# Mutations in a minibinder against a Natrinema DUF7344 protein

The target is a DUF7344 domain-containing protein from Natrinema.

Target sequence: MRQPHSTHLETDTVFAILSNPTDRSVVRYLCTVRETTVRELARQIATSERNDAPSEAGPTARPAVVTALHHNHLPRLDTHAVVSYDDSADNVTRGANFEEIEAFVEPLEARHVE

Starting binder sequence: MSKKEKIIEALEELGGSNKKPIRKFIKSLRDDAENNGLSEDEFLDILLSILELFVEFQKKKKKKEKSQ

Modelled complex:
């Protein structure tokens, strides 16, 4: 196999990613930054639970969310090239297919705007 | 057939032979809409927007192949 992943996302892969709130949150945060860490992602997911309510200091990263990102969400997103995940460096960046899924996240975020 | 059923059927057609990811996606959106107090009509508007994006996405793929 020349490539470990497709150069384009398949439709069912997009649906699988968008069906998962944690995966959606990862993609959404990477729309605002180009590079982050697993710990920062976990913090951002906790902060944006209901309404993205700002606070003077965000909550600490939940250990269960960090574990799920490390073992479930980030490896899957990396497999599809949505993110580039380096477990040893605790580093998450946009993958080659990030732009393809980015287009679908925007309407989901607009639900509260009407 | 209701409008909701037609939109869901169209989305499932786009998913091909494996319907599980689409069904999980629709369930996730319904749960999210319920948690945010959205109406059924607002939920259907979101589903329709997603359907249109997938249709446009597939059109771009076909257009690219043709221009090659």
């Amino acid at each position: 196999m020349r490539q470990p992943h497709s150069t384009h996302l398949e439709t069912d892969t997009v649906f699988a990613i968008l069906s998962n709130p944690t995966d959606r949150s990862v993609v959404r945060y990477l729309c605002t930054v180009r590079e982050t860490t697993v710990r920062e992602l976990a913090r951002q997911i906790a902060t944006s639970e209901r309404n993205d309510a700002p606070s003077e200091a965000g909550p600490t990263a939940r250990p269960a969310v960090v574990t799920a990102l490390h073992h479930n969400h980030l490896p899957r997103l990396d497999t599809h090239a949505v993110v580039s995940y380096d477990d040893s460096a605790d580093n998450v960046t946009r993958g080659a297919n990030f732009e393809e899924i980015e287009a679908f996240v925007e309407p989901l975020e607009a639900r509260h705007v009407e | 057939m209701s409008k909701k059923e037609k939109i869901i059927e169209a989305l499932e057609e786009l998913g091909g032979s494996n319907k599980k990811p689409i069904r999980k996606f629709i369930k996730s959106l319904r749960d999210d809409a319920e948690n945010n107090g959205l109406s059924e009509d607002e939920f259907l508007d979101i589903l329709l927007s997603i359907l249109e994006l997938f249709v446009e996405f597939q059109k771009k793929k076909k257009k690219k192949e043709k221009s090659q």

All structures and binding effects here are computed predictions, not experimental measurements.

## Binder helix 1 and the loop after helix 2

The first variant carries p.Leu14Ile in helix 1, where the original leucine only grazes target Thr11. The predicted verdict is an equivalent binder. Ile14 rests against target Phe15, but exchanging similar hydrophobic side chains seems to matter little. The starting design remains the template, the best design so far on which each variant is built.

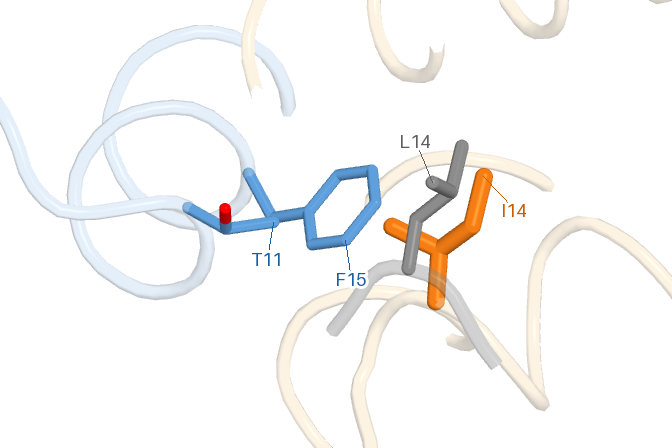
The p.Leu14Ile site, with the old side chain in gray, the new one in orange, and target Thr11 and Phe15 in blue. Throughout, dashed lines are the polar contacts of just the one model drawn; only those that persist from model to model count as bonds in the text.

The mutation p.Leu38Phe replaces a loop leucine that lies against target Arg111. The change is predicted to be neutral for binding and is not kept. Phe38 cannot be placed reliably, so its contacts offer no explanation.

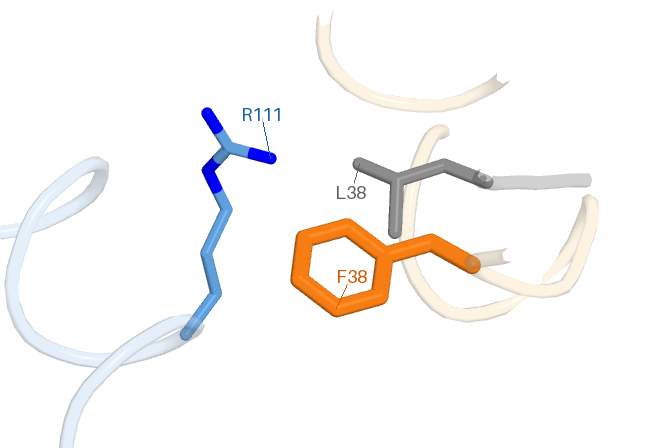
The p.Leu38Phe site beside target Arg111.

## Binder helix 3

In helix 3, p.Phe54Ser removes a ring that touches target Thr11, Val14, Phe15 and Phe104. Introduced into the template, it produces a large gain in predicted binding, and this variant becomes the template.

Ser54 touches only target Phe15. Elsewhere, binder Lys19 forms a salt bridge with target Asp12, and binder Ile50 and Leu51 reach target Phe104 and Phe15, respectively, while binder Leu29 leaves target Leu108. The bulky ring may have kept neighboring side chains from settling against the target, despite its own extensive contacts.

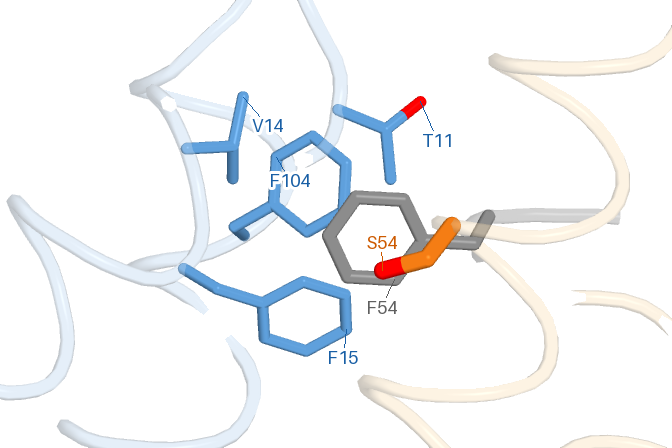
The p.Phe54Ser site with target Thr11, Val14, Phe15 and Phe104.

Further along, p.Lys61Phe replaces a lysine that contacts target His8 and hydrogen-bonds to the backbone of target Leu9. As a result, predicted affinity is neither gained nor lost, and the template stands. Phe61 keeps the His8 contact without the hydrogen bond, which suggests that this bond is dispensable.

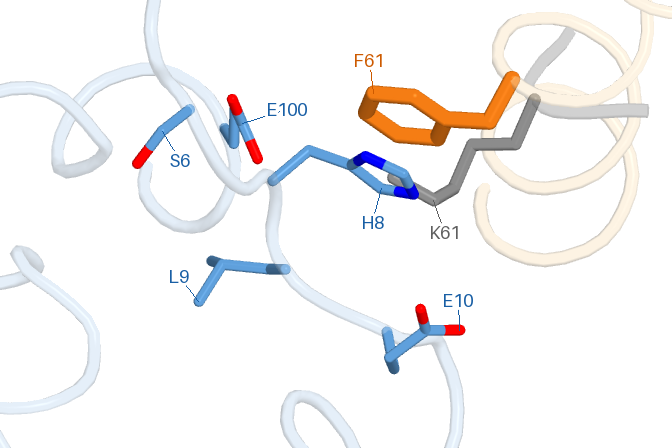
The p.Lys61Phe site with target Ser6, His8, Leu9, Glu10 and Glu100.

## Around target Phe15 and Pro107

In helix 2, p.Phe25Tyr adds a hydroxyl to a ring that sits against target Phe15, Leu18 and Ser19. Set against the template, the variant is far inferior in predicted binding and is discarded. Its modelled pose is too uncertain to assign contacts. The largely nonpolar patch may lack room for the hydroxyl, or a partner to offset the cost of burying it.

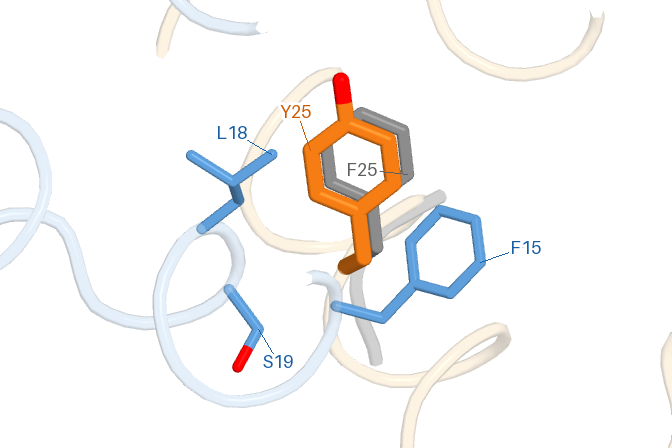
The p.Phe25Tyr site with target Phe15, Leu18 and Ser19.

The p.Ser49Asn variant alters a helix 3 serine that touches target Pro107. It rates as an equivalent binder in the prediction, so serine stays. Asn49 meets the same proline, and either small polar residue appears to fit.

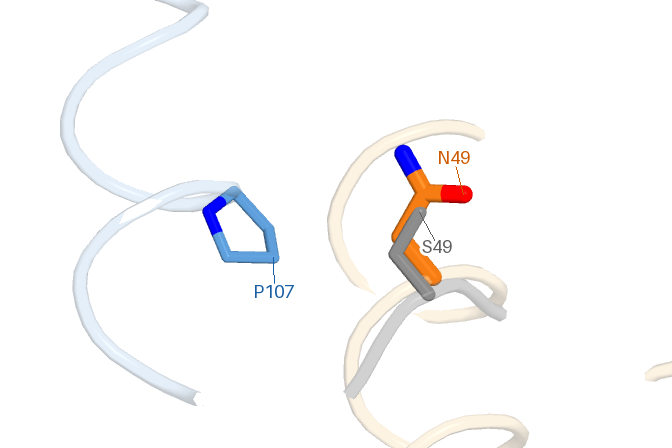
The p.Ser49Asn site beside target Pro107.

Back in helix 2, p.Ile22Asn puts an amide in place of an isoleucine packed against target Phe15. The change severely hurts predicted binding and is dropped. No dependable pose emerges, but a polar amide is probably a poor substitute for hydrocarbon against an aromatic ring.

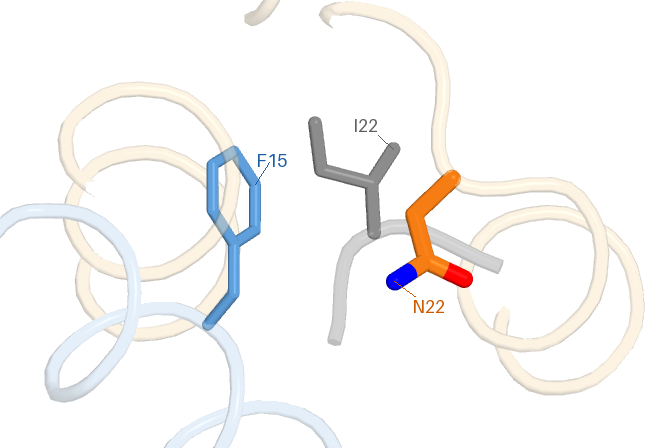
The p.Ile22Asn variant laid onto the template's pose, with target Phe15.

## The C-terminal part of binder helix 3

The mutation p.Lys64Gln removes the charge from a residue that has no stable contact with the target. It produces no net change in computed binding and is not adopted. Gln64 finds no lasting partner either. Contacts from binder Ile46 to target Arg111 and from binder Ile50 to target Phe104 disappear, apparently at little cost.

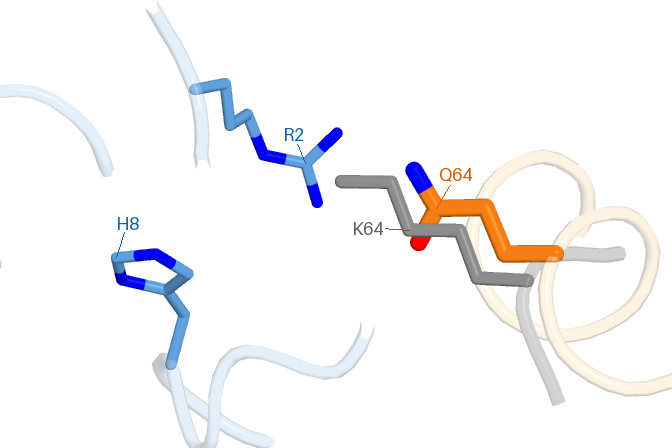
The p.Lys64Gln site with target Arg2 and His8.

## Binder helix 2 at target Ser19 and Arg24

With p.Phe25Met, a flexible thioether side chain replaces the ring lying on target Phe15, Leu18 and Ser19. Predicted affinity is gained as a result, and the mutation joins p.Phe54Ser in the template.

Met25 keeps the same partners, and binder Leu29 now touches target Arg24, although binder Ile50 and Leu51 lose their respective contacts with target Phe104 and Phe15. Methionine may mold itself to this patch better than a rigid ring, while avoiding the extra bulk and polarity of tyrosine.

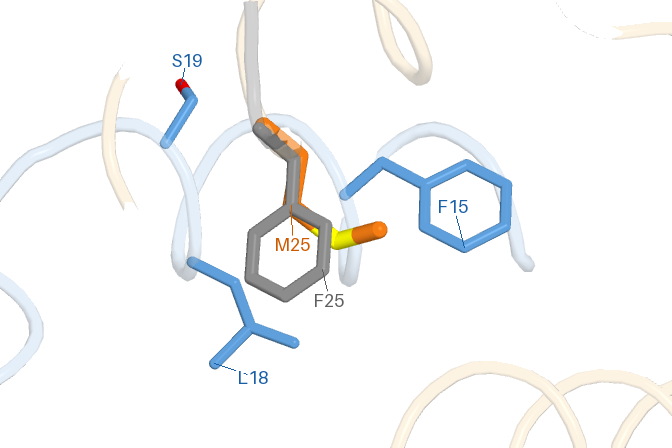
The p.Phe25Met site with target Phe15, Leu18 and Ser19.

One turn along, p.Ser28Val replaces a serine that nestles against target Ser19 and hydrogen-bonds both to that residue's backbone and to target Arg24. Compared with the template, the variant shows far inferior modelled binding and is rejected.

Val28 still touches Ser19 but has no hydroxyl, and both hydrogen bonds vanish, which likely explains the loss. Packing also shifts: among other changes, binder Leu29 moves from target Arg24 to Leu108, and binder Met25 no longer rests on target Ser19.

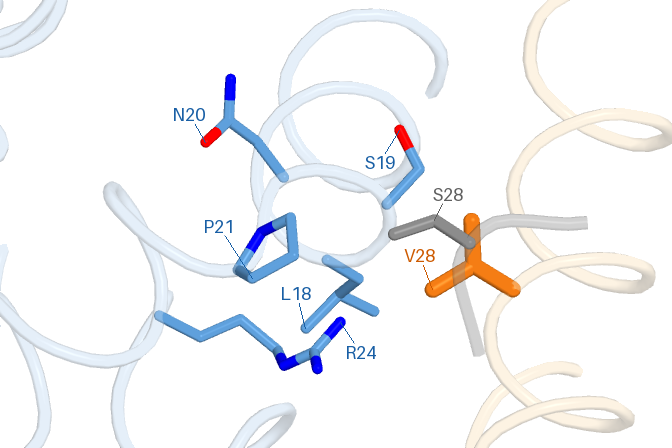
The p.Ser28Val site with target Leu18, Ser19, Asn20, Pro21 and Arg24.

The p.Ser28Tyr variant exchanges the same serine, which bridges target Ser19 and Arg24, for a larger hydroxyl-bearing residue. The predicted verdict is a greatly impaired binder, and serine is retained.

Tyr28 lies against Arg24 and hydrogen-bonds to it, but the bond to the Ser19 backbone is gone, as is the salt bridge between binder Asp32 and target Arg24. Both replacements lose that backbone bond, suggesting that the site needs a hydroxyl on a short side chain.

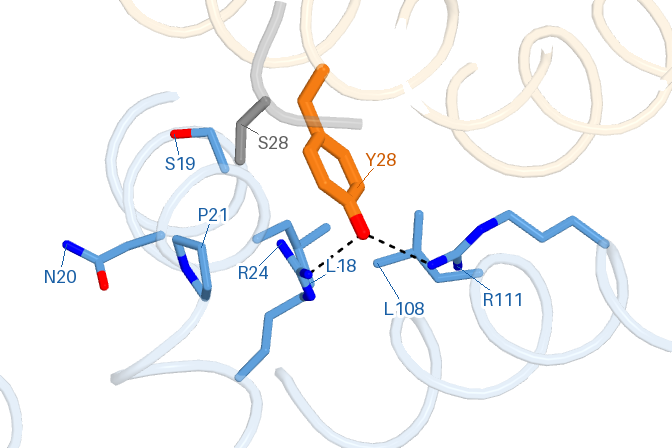
The p.Ser28Tyr site with nearby target residues, including Ser19, Arg24, Leu108 and Arg111.

## Binder lysines near target Leu9 and Ser19

In helix 3, p.Lys61Ser shortens the lysine that hydrogen-bonds to the backbone of target Leu9. The change is neutral for predicted binding, leaving the template as it is. Ser61 instead touches and hydrogen-bonds to target His8, while binder Met25 loses its packing against target Ser19. Together with the phenylalanine result, this points to a permissive position.

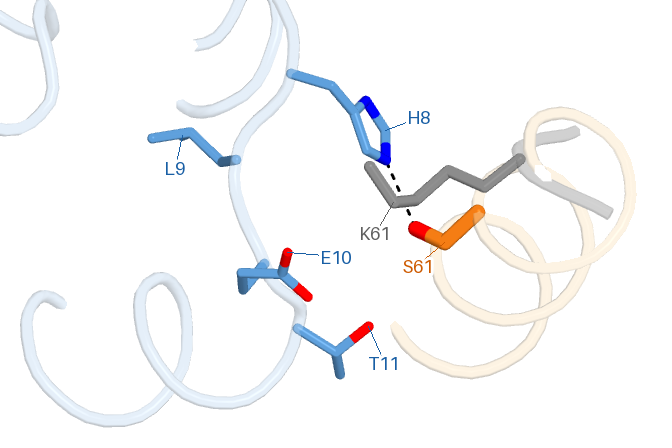
The p.Lys61Ser site with target His8, Leu9, Glu10 and Thr11.

The mutation p.Lys24Glu reverses the charge of a helix 2 residue that only brushes target Ser19. Placed in the template, it yields no net change in modelled binding and is not carried forward. Glu24 is just as marginal a contact, which probably explains why its charge matters so little.

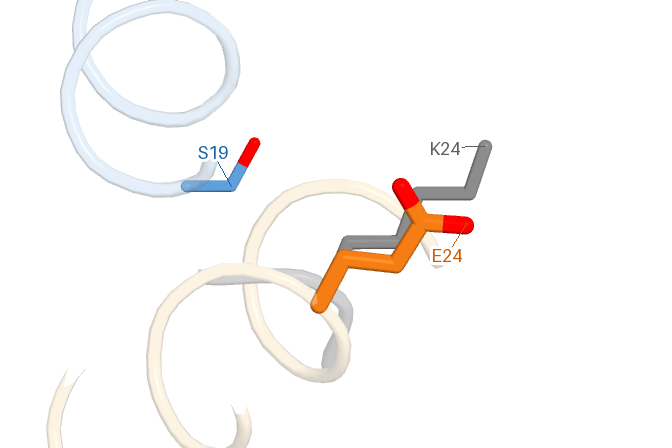
The p.Lys24Glu site beside target Ser19.

## Binder leucines at target Phe15 and Arg24

In helix 1, p.Leu14Tyr enlarges a leucine that, in the current template, leans on target Phe15. Predicted affinity falls as a result, so leucine stays.

Tyr14 touches target Thr11 and Phe15 and hydrogen-bonds to target Asp12, while binder Leu29 and Ser54 reach target Leu108 and Phe104, respectively. These added contacts do not explain the loss. Since isoleucine is tolerated in the starting design, the position may prefer a moderately sized aliphatic side chain.

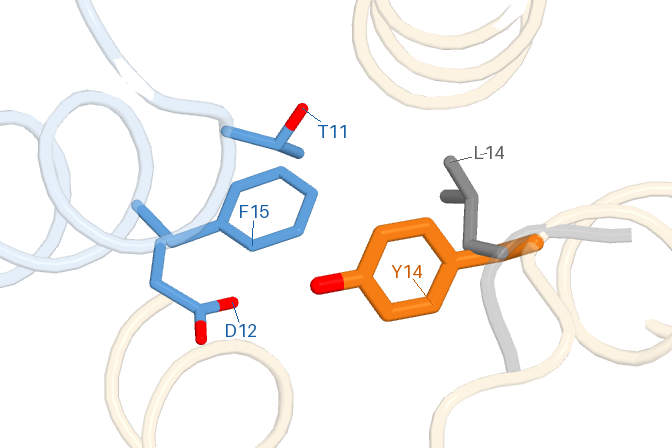
The p.Leu14Tyr site with target Thr11, Asp12 and Phe15.

The p.Leu29Met variant changes a helix 2 leucine that rests on target Arg24. Its computed binding is found to be inferior to the template's, and it is set aside. Met29 makes only glancing contact with Arg24. Branched leucine may support the arginine better than a flexible chain does, so the benefit of methionine at binder position 25 seems specific to that site.

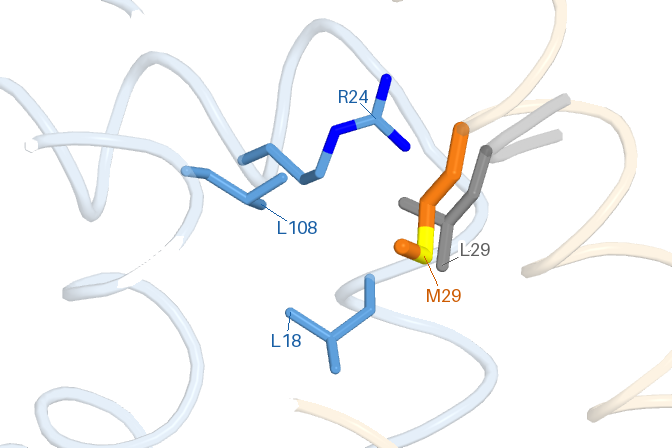
The p.Leu29Met site with target Leu18, Arg24 and Leu108.

## Binder helix 3 at target His8

The p.Lys64Arg variant keeps the positive charge of a lysine that now just skims target His8. The predicted verdict is an improved binder, which becomes the template.

Arg64 lies against His8 and hydrogen-bonds to it, while binder Lys61 gives up its bond to the backbone of target Leu9. Arginine's reach and flat guanidinium group may allow a steady contact that neither lysine nor glutamine makes from this position.

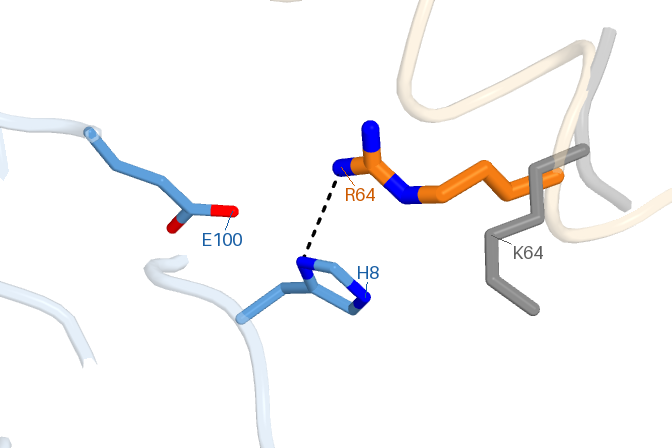
The p.Lys64Arg site with target His8 and Glu100.

## The interface as a whole

The best design combines p.Phe25Met, p.Phe54Ser and p.Lys64Arg. It is predicted to bind far better than the starting design, and its interface is modelled with confidence.

Final binder sequence: MSKKEKIIEALEELGGSNKKPIRKMIKSLRDDAENNGLSEDEFLDILLSILELSVEFQKKKKKREKSQ

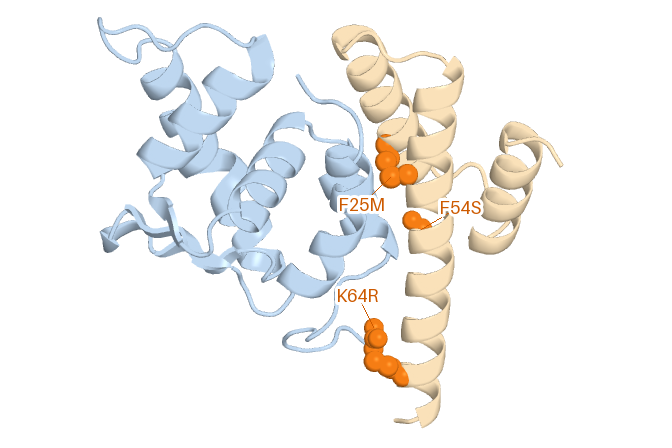
The final complex, with the target in pale blue, the binder in pale orange, and side chains that differ from the start as orange spheres.

The predictions favor a binder that surrounds target Phe15 with nonpolar side chains of moderate size: Leu14, Ile22 and a flexible Met25, which also reaches target Leu18. At nearby binder position 54, they strongly favor small serine over phenylalanine. Binder Leu53 and Phe57 cover the adjoining surface around target Phe104, although no variant tests them.

Among polar contacts, the predictions favor a serine at binder position 28 that links the target's Ser19 backbone to its Arg24, with binder Leu29 packing against that arginine and binder Asp32 pairing with its charge. They also favor arginine at binder position 64 to engage target His8. Binder positions 24, 38, 49 and 61 tolerate the substitutions tried.

The binder changes to avoid, on these predictions, are a polar amide at position 22, tyrosine at 14 or 25, valine or tyrosine at 28, and methionine at 29. Against this target, the fit of a side chain appears to matter more than how many residues it touches.